Target, an NlpC/P60 domain-containing protein from Mortierellaceae: MQFSLTTAALVLSAISTVLAYSPGAAIAAARHEIGTPYVWGGGHGAAPGKSGGGYDCSGLVRYAVSRGGGPDLNGSTRTQVNDRRLFAINEADRRPGDLQFFSPGNIHHVVLYAGNSGGRETMIEAQQTGVPVHEVTLRRGGVWRRVR
Starting binder, a 70-residue minibinder: VPDLDPPDEVREEFPGFVGEIIERRPNSFVVRLSRRLPDGSTEYVDLELYYDERGNERWRVLERRRERRQ

A model of the two together, with the target as the first chain:
């Protein structure tokens, strides 16, 4: 029957909202990539996912957010930080799955905030040539964004 | 010069390429871009990336070539 449109549409709308972004799925996807090589330009193919055998910083974040059901953040860190499908948050309001861009005034790098486990806060990143994707203690002081 | 992710303009000009840094210089670095083409050949572009005096990201093509599949 066409309608339950009001009930089915409202349920589908609520279900669509629930399917928008899962920080846990994004973090799990990024963790699965630990050990993957850093590749300059990696992850910037037609679809999210490693390319040339790996990721650069913005390519990893693009992949993780997409795997979490968020938008395809196709672009460099300078484009990602200004993507309107993200919104600014204060660092103190950070939550797992949020993005941190370094450095204020000169954006060159992006990481995925993985939350607090056992009193240690971590982030996952593709940091630089020669350093595989890894999870390390959270560095602070960047520009924070959350997926809408 | 720190390793930067590709500027958007580089990605737009060279869609589908991935890079390998082949040389680091005091004020720039050279990246070799490559992509596999449908016919099995590989296209290469060597770029130099640098900051101009105003701090803007810049780049220039040093070489471009195509190699048959081995």
């Amino acid at each position: 029957m066409q309608f339950s449109l009001t009930t089915a549409a409202l349920v589908l709308s609520a279900i669509s909202t629930v399917l928008a972004y899962s920080p846990g799925a994004a973090i799990a996807a990024a963790r699965h990539e630990i050990g993957t090589p850093y590749v300059w330009g990696g992850g910037h193919g037609a679809a999210p996912g490693k390319s040339g055998g790996g990721y650069d910083c913005s390519g990893l974040v693009r992949y993780a957010v997409s795997r979490g059901g968020g938008p395809d953040l196709n672009g460099s860190t300078r484009t990602q930080v200004n993507d309107r499908r993200l919104f600014a948050i204060n660092e103190a309001d950070r939550r797992p799955g949020d993005l941190q861009f370094f450095s204020p005034g000169n954006i060159h790098h992006v990481v995925l905030y993985a939350g607090n486990s056992g009193g240690r806060e971590t982030m996952i990143e593709a940091q630089q040539t020669g350093v595989p994707v890894h999870e390390v203690t959270l560095r602070r002081g960047g520009v924070w964004r959350r997926v809408r | 010069v720190p390793d930067l992710d590709p500027p958007d303009e580089v990605r737009e000009e060279f869609p589908g390429f991935v890079g390998e840094i082949i040389e680091r210089r005091p004020n720039s670095f050279v990246v070799r871009l490559s992509r596999r083409l449908p016919d099995g050949s590989t296209e290469y572009v060597d770029l130099e990336l640098y900051y101009d005096e105003r701090g803007n990201e810049r780049w220039r093509v040093l070489e471009r070539r195509r190699e048959r599949r081995q």

The NlpC/P60 family is best known for cysteine peptidases that act on cell-wall peptides. Structures and outcomes alike are computed here: whether a design is labelled a stronger or weaker binder rests on interface scores from predicted models, not on any measurement.

The site is a shallow, mixed surface. The target's W40 sits in a loop near its middle, flanked by V39, G41 and G42. To one side lie C57 and S58, with S76, T77, R78 and T79 beyond them. To the other are strand residues H108 and H109 and the loop Q127-T129.

The starting binder meets this surface in three ways. Its N-terminal loop (D3 to P7) runs along the histidines and the C57/T77 region, and D8, at the start of the helix, reaches S76 and T79. Its strands lay nonpolar side chains (F29, V31, L33, L49) on W40. Near the C-terminus, E57 pairs with the target's R78.

## Trial 1: D5->L

D5 sits in the binder's N-terminal loop. In the starting design its side chain hydrogen-bonded to S58 and T77, including the T77 backbone, and packed against C57, S76 and T77. The substitution put a leucine there. This mutant was predicted to bind more weakly than the start, which remained the current lead. The model gave no dependable placement for L5, so no new contacts can be read. Leucine cannot form side-chain hydrogen bonds, which probably left the polar groups of S58 and T77 unsatisfied.

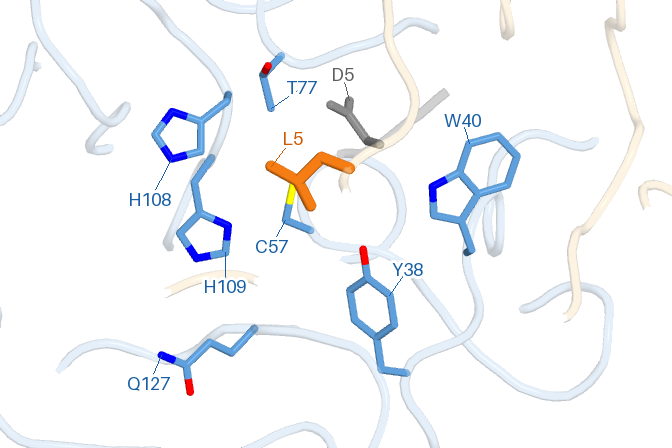
D5->L in the binder, old side chain gray and new one orange, with target residues Y38, W40, C57, T77, H108, H109 and Q127 in blue. Here and below, any dashes link polar atoms that lie close in one sampled model; the text goes by what most predictions agree on, which may be fewer bonds.

## Trial 2: D8->L

D8 opens the binder's helix. Its side chain hydrogen-bonded to S76, through both backbone and side chain, and to T79. Leucine replaced it. Predicted affinity fell, and the current lead was unchanged. The position of L8 was too uncertain to interpret. The likely reason is again polarity: a nonpolar side chain cannot replace hydrogen bonds to a serine and a threonine.

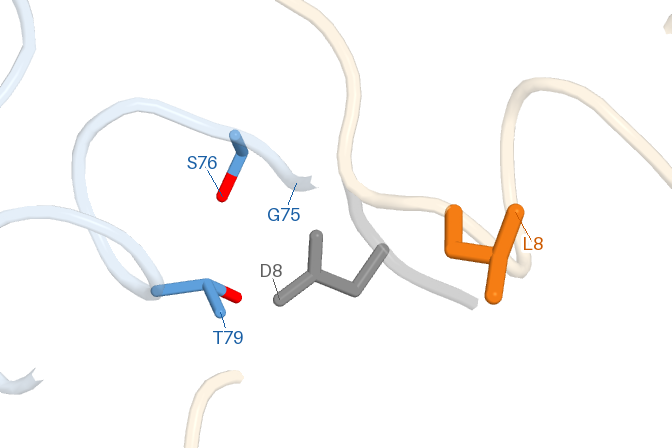
D8->L in the binder, near target residues G75, S76 and T79.

## Trial 3: D5->L + V18->W

This mutant combined the D5 substitution with a second one in the first strand, where V18 packed on the target's V39 and G52. Tryptophan is much larger than valine. The pair was predicted to be deleterious, and the starting design stayed in place as the lead. Neither new side chain was placed with confidence. D5->L had already been unfavorable alone, so the drop may come largely from losing the aspartate; what V18->W contributes cannot be separated.

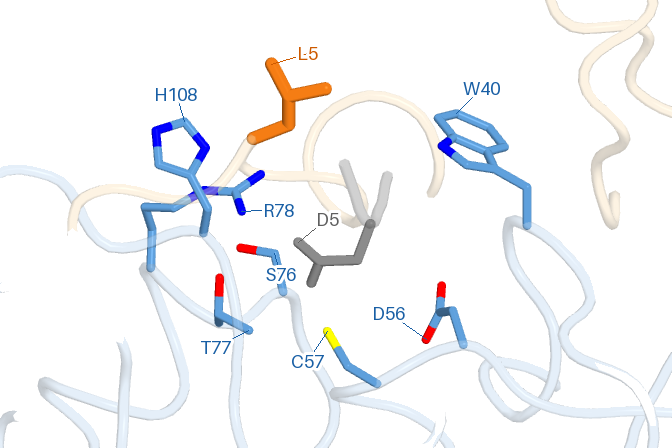
D5->L, with the variant laid onto the earlier design's pose, near target residues W40, D56, C57, S76, T77, R78 and H108.

## Trial 4: V18->L

Here position 18 changed alone, from valine to leucine, which is one carbon longer and still nonpolar. V18 had packed on V39 and G52. By the model, this mutant was far more likely to bind, and it became the current lead. L18 packed on V39, G41 and S51, giving up G52. Elsewhere, D5 now lay close to the like-charged D56, and D8 lost its hydrogen bond to the S76 side chain, neither an obvious benefit. The gain plausibly reflects leucine's greater nonpolar reach.

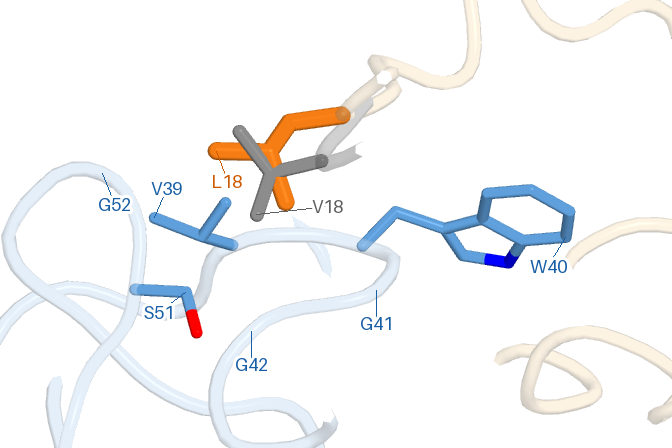
V18->L in the binder, near target residues V39, W40, G41, G42, S51 and G52.

## Trial 5: P2->H

P2, near the start of the binder's loop, packed on H109 and Q127. The substitution introduced histidine, a larger, polar aromatic residue. Predicted affinity rose, and P2->H was carried forward with V18->L in the new lead. H2 packed on H108 instead of its predecessor's two partners. An aromatic ring against a histidine ring is a reasonable explanation, though one exchanged contact is thin evidence.

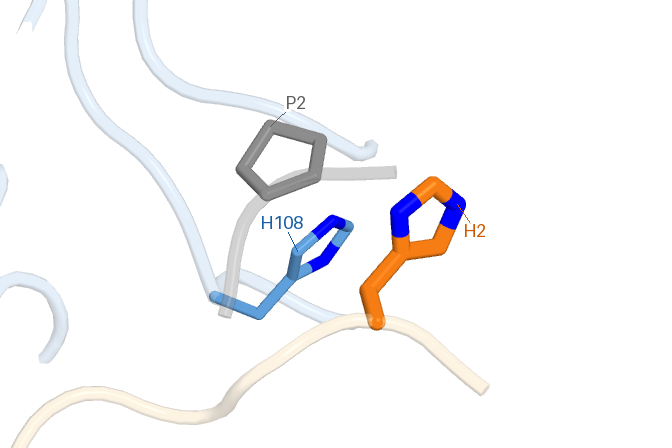
P2->H, with the old binder laid onto the new pose, near target residue H108.

## Trial 6: E57->L

E57, in the binder's last strand, packed on R78 and formed a salt bridge with it. Leucine kept some bulk but removed the charge. The mutant was predicted to bind much more weakly, so the lead stood. L57 only grazed R78. The simplest inference is that an uncharged side chain leaves the arginine without its partner.

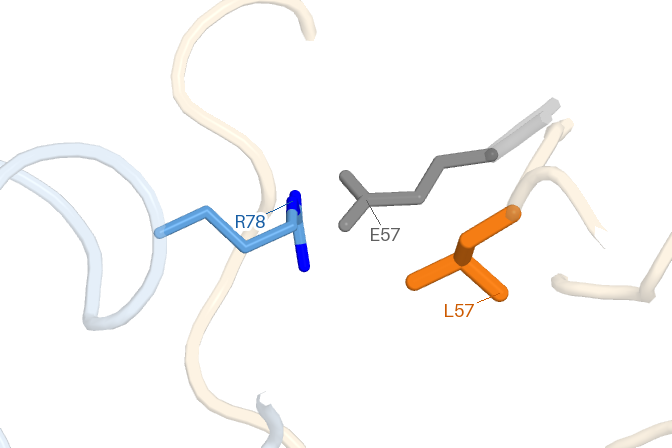
E57->L in the binder, near target residue R78.

## Trial 7: D8->P + L18->I

Two positions changed together. D8 hydrogen-bonded to the S76 backbone and to T79; L18 packed on V39, G41 and S51. Proline and isoleucine took their places. The model rated the combination strongly deleterious, and the current lead was kept. Neither residue had a reliable position. Proline removes the aspartate's hydrogen-bonding side chain, a probable cost, but the share owed to L18->I is unknown.

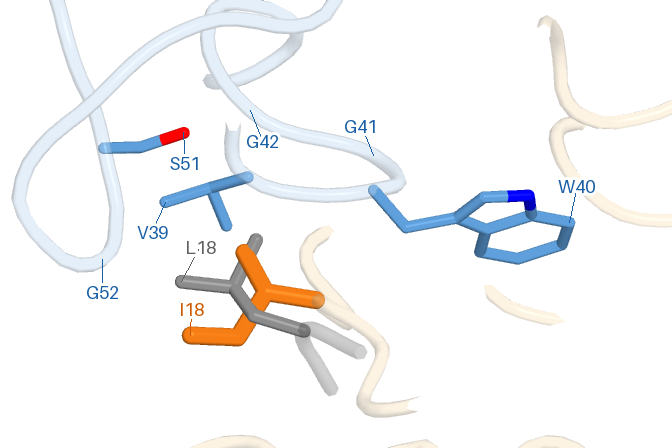
L18->I in the binder, near target residues V39, W40, G41, G42, S51 and G52.

## Trial 8: F29->L

F29, in the second strand, packed on W40. Leucine is also nonpolar but has no aromatic ring. Predicted binding weakened sharply, and the lead did not change. L29 had no lasting contact with the target, and V10 of the binder also lost its packing on W40. Less cover over the tryptophan may have contributed, but these contacts alone do not establish why the drop was so large.

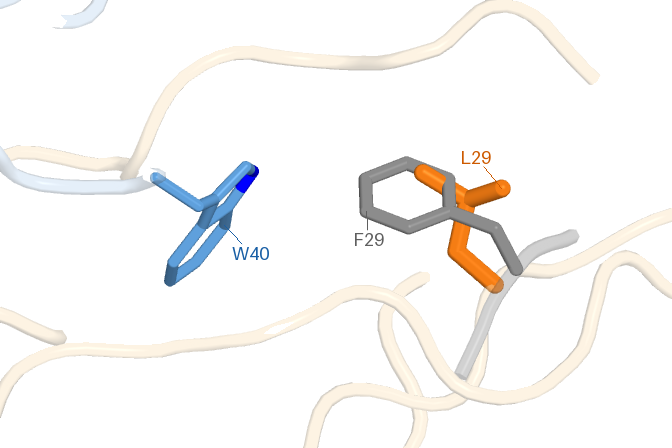
F29->L in the binder, near target residue W40.

## Trial 9: L4->Q

L4 packed on H108, while its backbone hydrogen-bonded to W40. Glutamine made the side chain polar. This mutant was less likely to bind, by the model, and was not carried forward. Q4 did find partners: its side chain hydrogen-bonded to H108 and to the Q127 backbone and packed on H109, while its backbone bonded to Y38. D8 also packed on S76. However, D5 lost its salt bridge and backbone hydrogen bond to R78, and P6 lost G41. The new polar contacts seemingly did not repay the lost charge pairing.

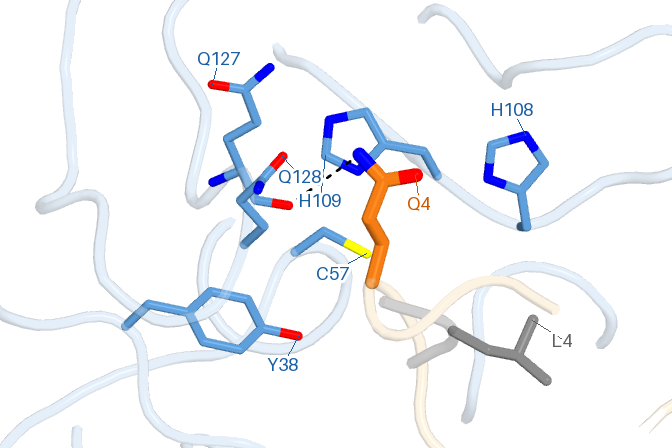
L4->Q, with the old binder laid onto the new pose, near target residues Y38, C57, H108, H109, Q127 and Q128.

## Trial 10: G19->L

G19 lies in the first strand, joined to W40 by a backbone-to-backbone hydrogen bond. Leucine added a side chain where there had been none. Predicted affinity fell steeply, leaving the lead as it was. The model could not place L19 with confidence. Added bulk so close to W40 may well disturb the backbone contact.

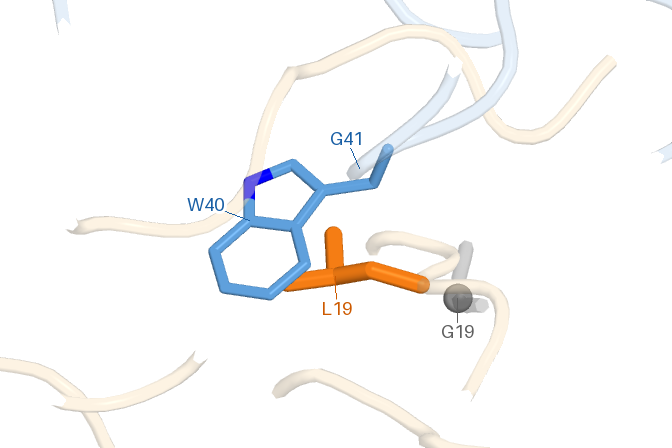
G19->L, with the variant laid onto the earlier design's pose, near target residues W40 and G41.

## Trial 11: I21->Q

I21, two residues further along the strand, packed on W40. Glutamine is of similar size but polar. The mutant was predicted to bind far more weakly, and the current lead held. Q21 kept no stable contact with the target, and D5 lost its packing on C57 and S76 and its salt bridge with R78. A polar side chain is probably a poor match for the tryptophan's nonpolar face.

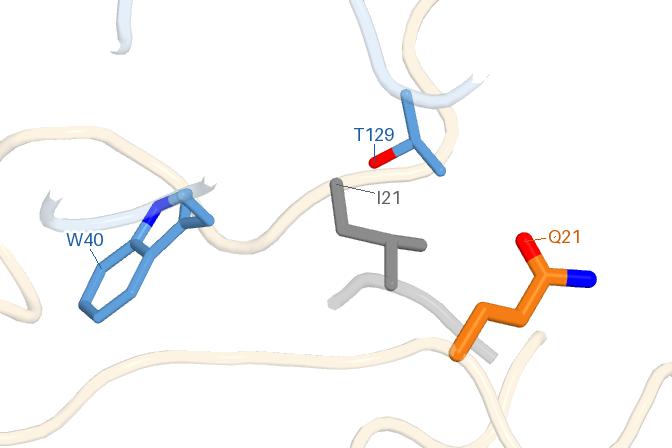
I21->Q in the binder, near target residues W40 and T129.

## Trial 12: R24->G

R24, near the end of the first strand, made only slight contact with Q128 and T129. Glycine removed the whole side chain and its positive charge. The model judged this substitution highly deleterious, and it was set aside. G24 had no trustworthy placement. Such light contacts do not account for so large a loss.

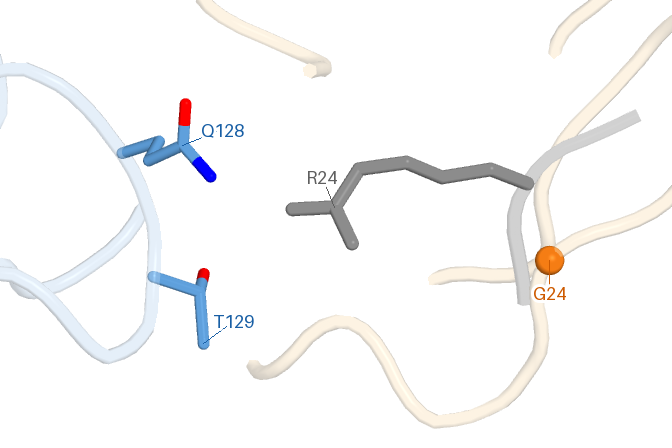
R24->G in the binder, near target residues Q128 and T129.

## Trial 13: E20->F

E20 touched W40 and T129 only lightly. Phenylalanine replaced its charge with a large aromatic ring. Much weaker binding was predicted, and the lead remained. F20 did not settle against the target. D5 lost its salt bridge and backbone hydrogen bond to R78, and P6 lost G41. Losing that charge pairing may be part of the cost, though the contacts do not show how position 20 caused it.

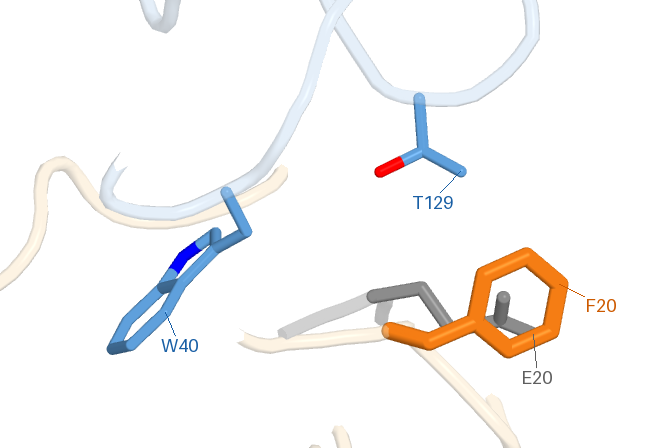
E20->F in the binder, near target residues W40 and T129.

## Trial 14: L4->P + F29->R

L4 packed on H108 with its backbone hydrogen-bonded to W40; F29 packed on W40. Proline and arginine replaced them. The double mutant was predicted to bind far more tightly, and both substitutions entered the current lead. P4 kept both of L4's contacts, while R29 had no steady contact with the target. H2 now packed on H109 and Q127, and D3 gained a backbone-to-backbone hydrogen bond with Q127; E57 lost its packing on R78. The firmer loop contacts may explain the gain, but the two substitutions were not tested separately.

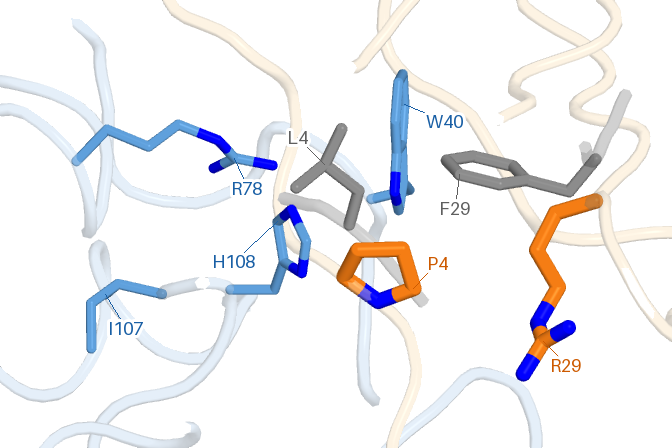
L4->P and F29->R in the binder, near target residues W40, R78, I107 and H108.

## Trial 15: G19->F + E20->N

G19 still shared its backbone hydrogen bond with W40, and E20 packed on T129. Phenylalanine and asparagine replaced them. Predicted affinity dropped heavily, and the lead was retained. Neither new residue could be located with confidence. Bulk at position 19 is a plausible cause, as leucine there had also been unfavorable; the effect of E20->N is hidden within the pair.

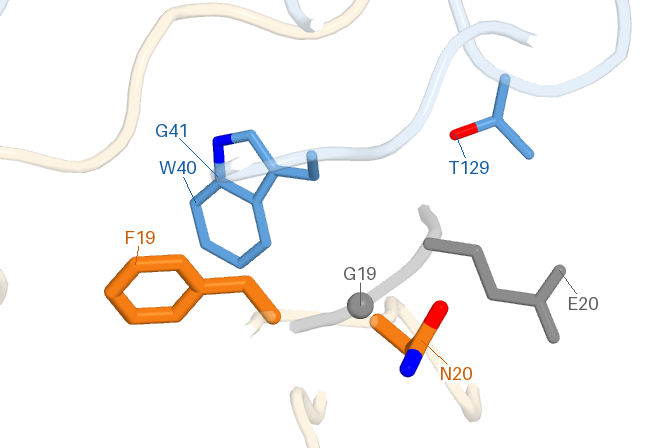
G19->F and E20->N in the binder, near target residues W40, G41 and T129.

## Trial 16: H2->F + E57->Q

H2 packed on H109 and Q127, and E57 formed a salt bridge with R78. Phenylalanine and glutamine came in together. The result was predicted to be strongly deleterious, so neither was adopted. F2 actually touched more of the target: H108, H109, Q127 and R139. Q57 kept a hydrogen bond to R78, but D3 lost its contacts with Q127, Q128 and T129. Glutamine's lack of charge may matter, though the pair cannot be untangled.

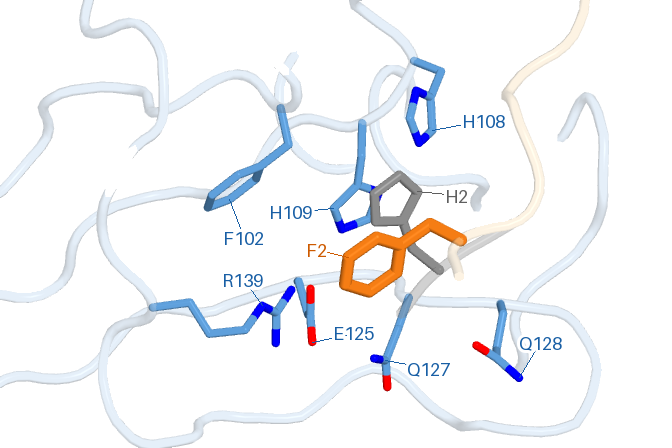
H2->F in the binder, near target residues F102, H108, H109, E125, Q127, Q128 and R139.

## Trial 17: D3->M

D3 bonded to Q127 backbone to backbone, packed on Q128, and used its side chain to hydrogen-bond to the T129 backbone. Methionine is longer and nonpolar. This mutant was much less likely to bind, by the model, and the lead stood. M3 held no steady contact; H2 lost H109 and Q127, and P4 lost its backbone bond to W40. Removing the polar side chain probably helped loosen the loop.

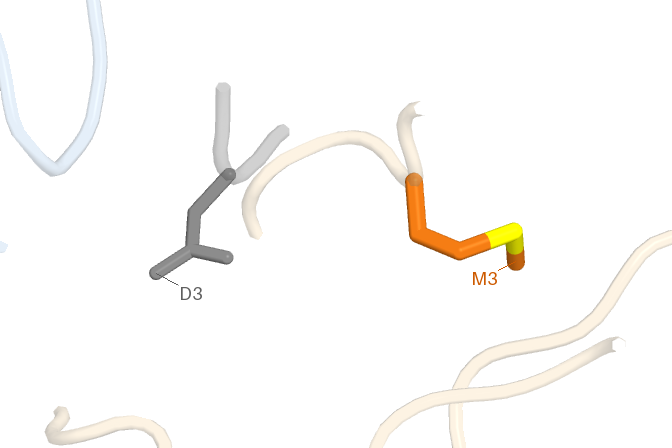
D3->M, with the old binder laid onto the new pose; no target residue is close enough to be drawn.

## Trial 18: D8->A

D8 hydrogen-bonded to the S76 backbone and to the side chains of S76 and T79, and packed on S76. Alanine cut it back to a small nonpolar stub. Predicted binding was far weaker, with no change of lead. A8 was not confidently positioned. Alanine cannot make those side-chain hydrogen bonds, which fits the loss.

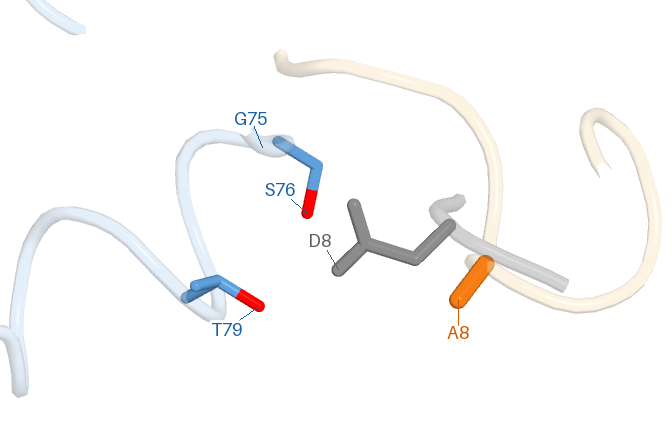
D8->A, with the variant laid onto the earlier design's pose, near target residues G75, S76 and T79.

## Trial 19: L18->D + I21->V

L18 packed on V39, G41 and S51; I21 packed on W40, with a backbone hydrogen bond to T129. Aspartate and valine replaced them. The model predicted a large loss of affinity, and the current lead was kept. V21 preserved both of I21's contacts, whereas D18 merely brushed G52. D3 gained hydrogen bonds to Y38 and T129, D5 packed on D56, and P7 lost W40. A charged group in place of nonpolar packing is the likelier problem, but the pair leaves some doubt.

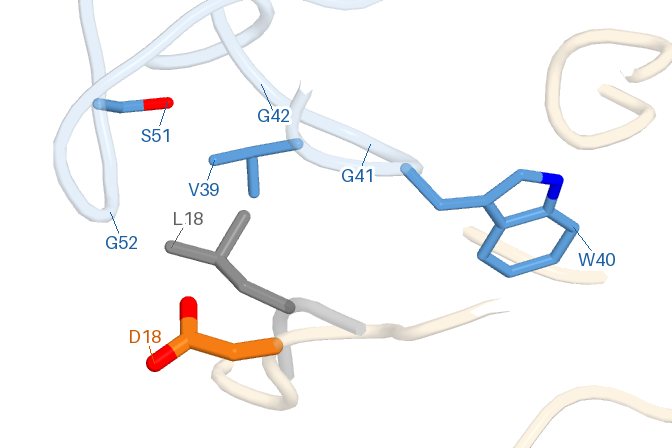
L18->D in the binder, near target residues V39, W40, G41, G42, S51 and G52.

## The final design and what this target wants

The best design overall is the lead set by L4->P + F29->R, which also carries V18->L and P2->H. It is predicted to bind far more tightly than the start.

Final binder: VHDPDPPDEVREEFPGFLGEIIERRPNSRVVRLSRRLPDGSTEYVDLELYYDERGNERWRVLERRRERRQ

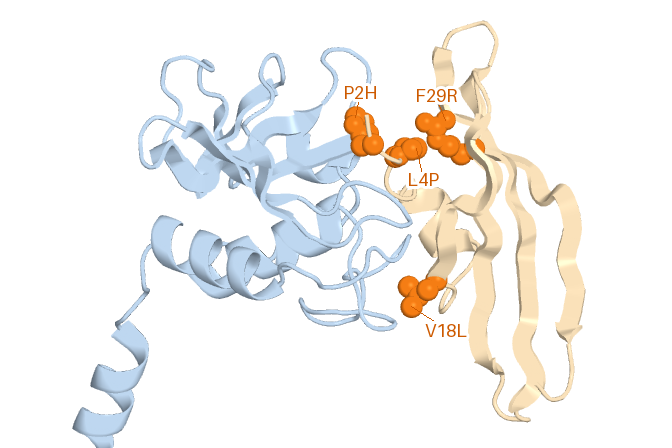
The whole final complex, target pale blue and binder pale orange, with the side chains that differ from the start as orange spheres.

The predictions favor a binder that keeps its acids. D3 holds the Q127-T129 loop, D5 serves S58, T77 and R78, and D8 serves S76 and T79. Each was unfavorable when replaced alone by a nonpolar residue. E57 appears to need its negative charge opposite R78: leucine failed alone, and glutamine failed in a pair.

Around W40, they favor nonpolar packing and a slim strand. Leucine was the best residue tried at position 18; isoleucine, tryptophan and aspartate appeared only in unfavorable pairs. Position 19 is best left as glycine, and position 21 nonpolar, since glutamine fared badly. P6, P7, V10, V31, L33 and L49 also cover W40 but were never varied.

Some positions remain less clear. Histidine beat proline at position 2. Proline at 4 and arginine at 29 succeeded only together, so neither can claim the gain, and contact with W40 from position 29 is evidently not essential in that setting. E20 and R24 are safer kept, though their contacts do not fully explain why.

What to avoid, on these predictions, is trading the loop and helix acids for nonpolar side chains, adding bulk at position 19, or judging a substitution by its own new contacts alone: Q4 and F2 both gained partners in mutants predicted to bind more weakly.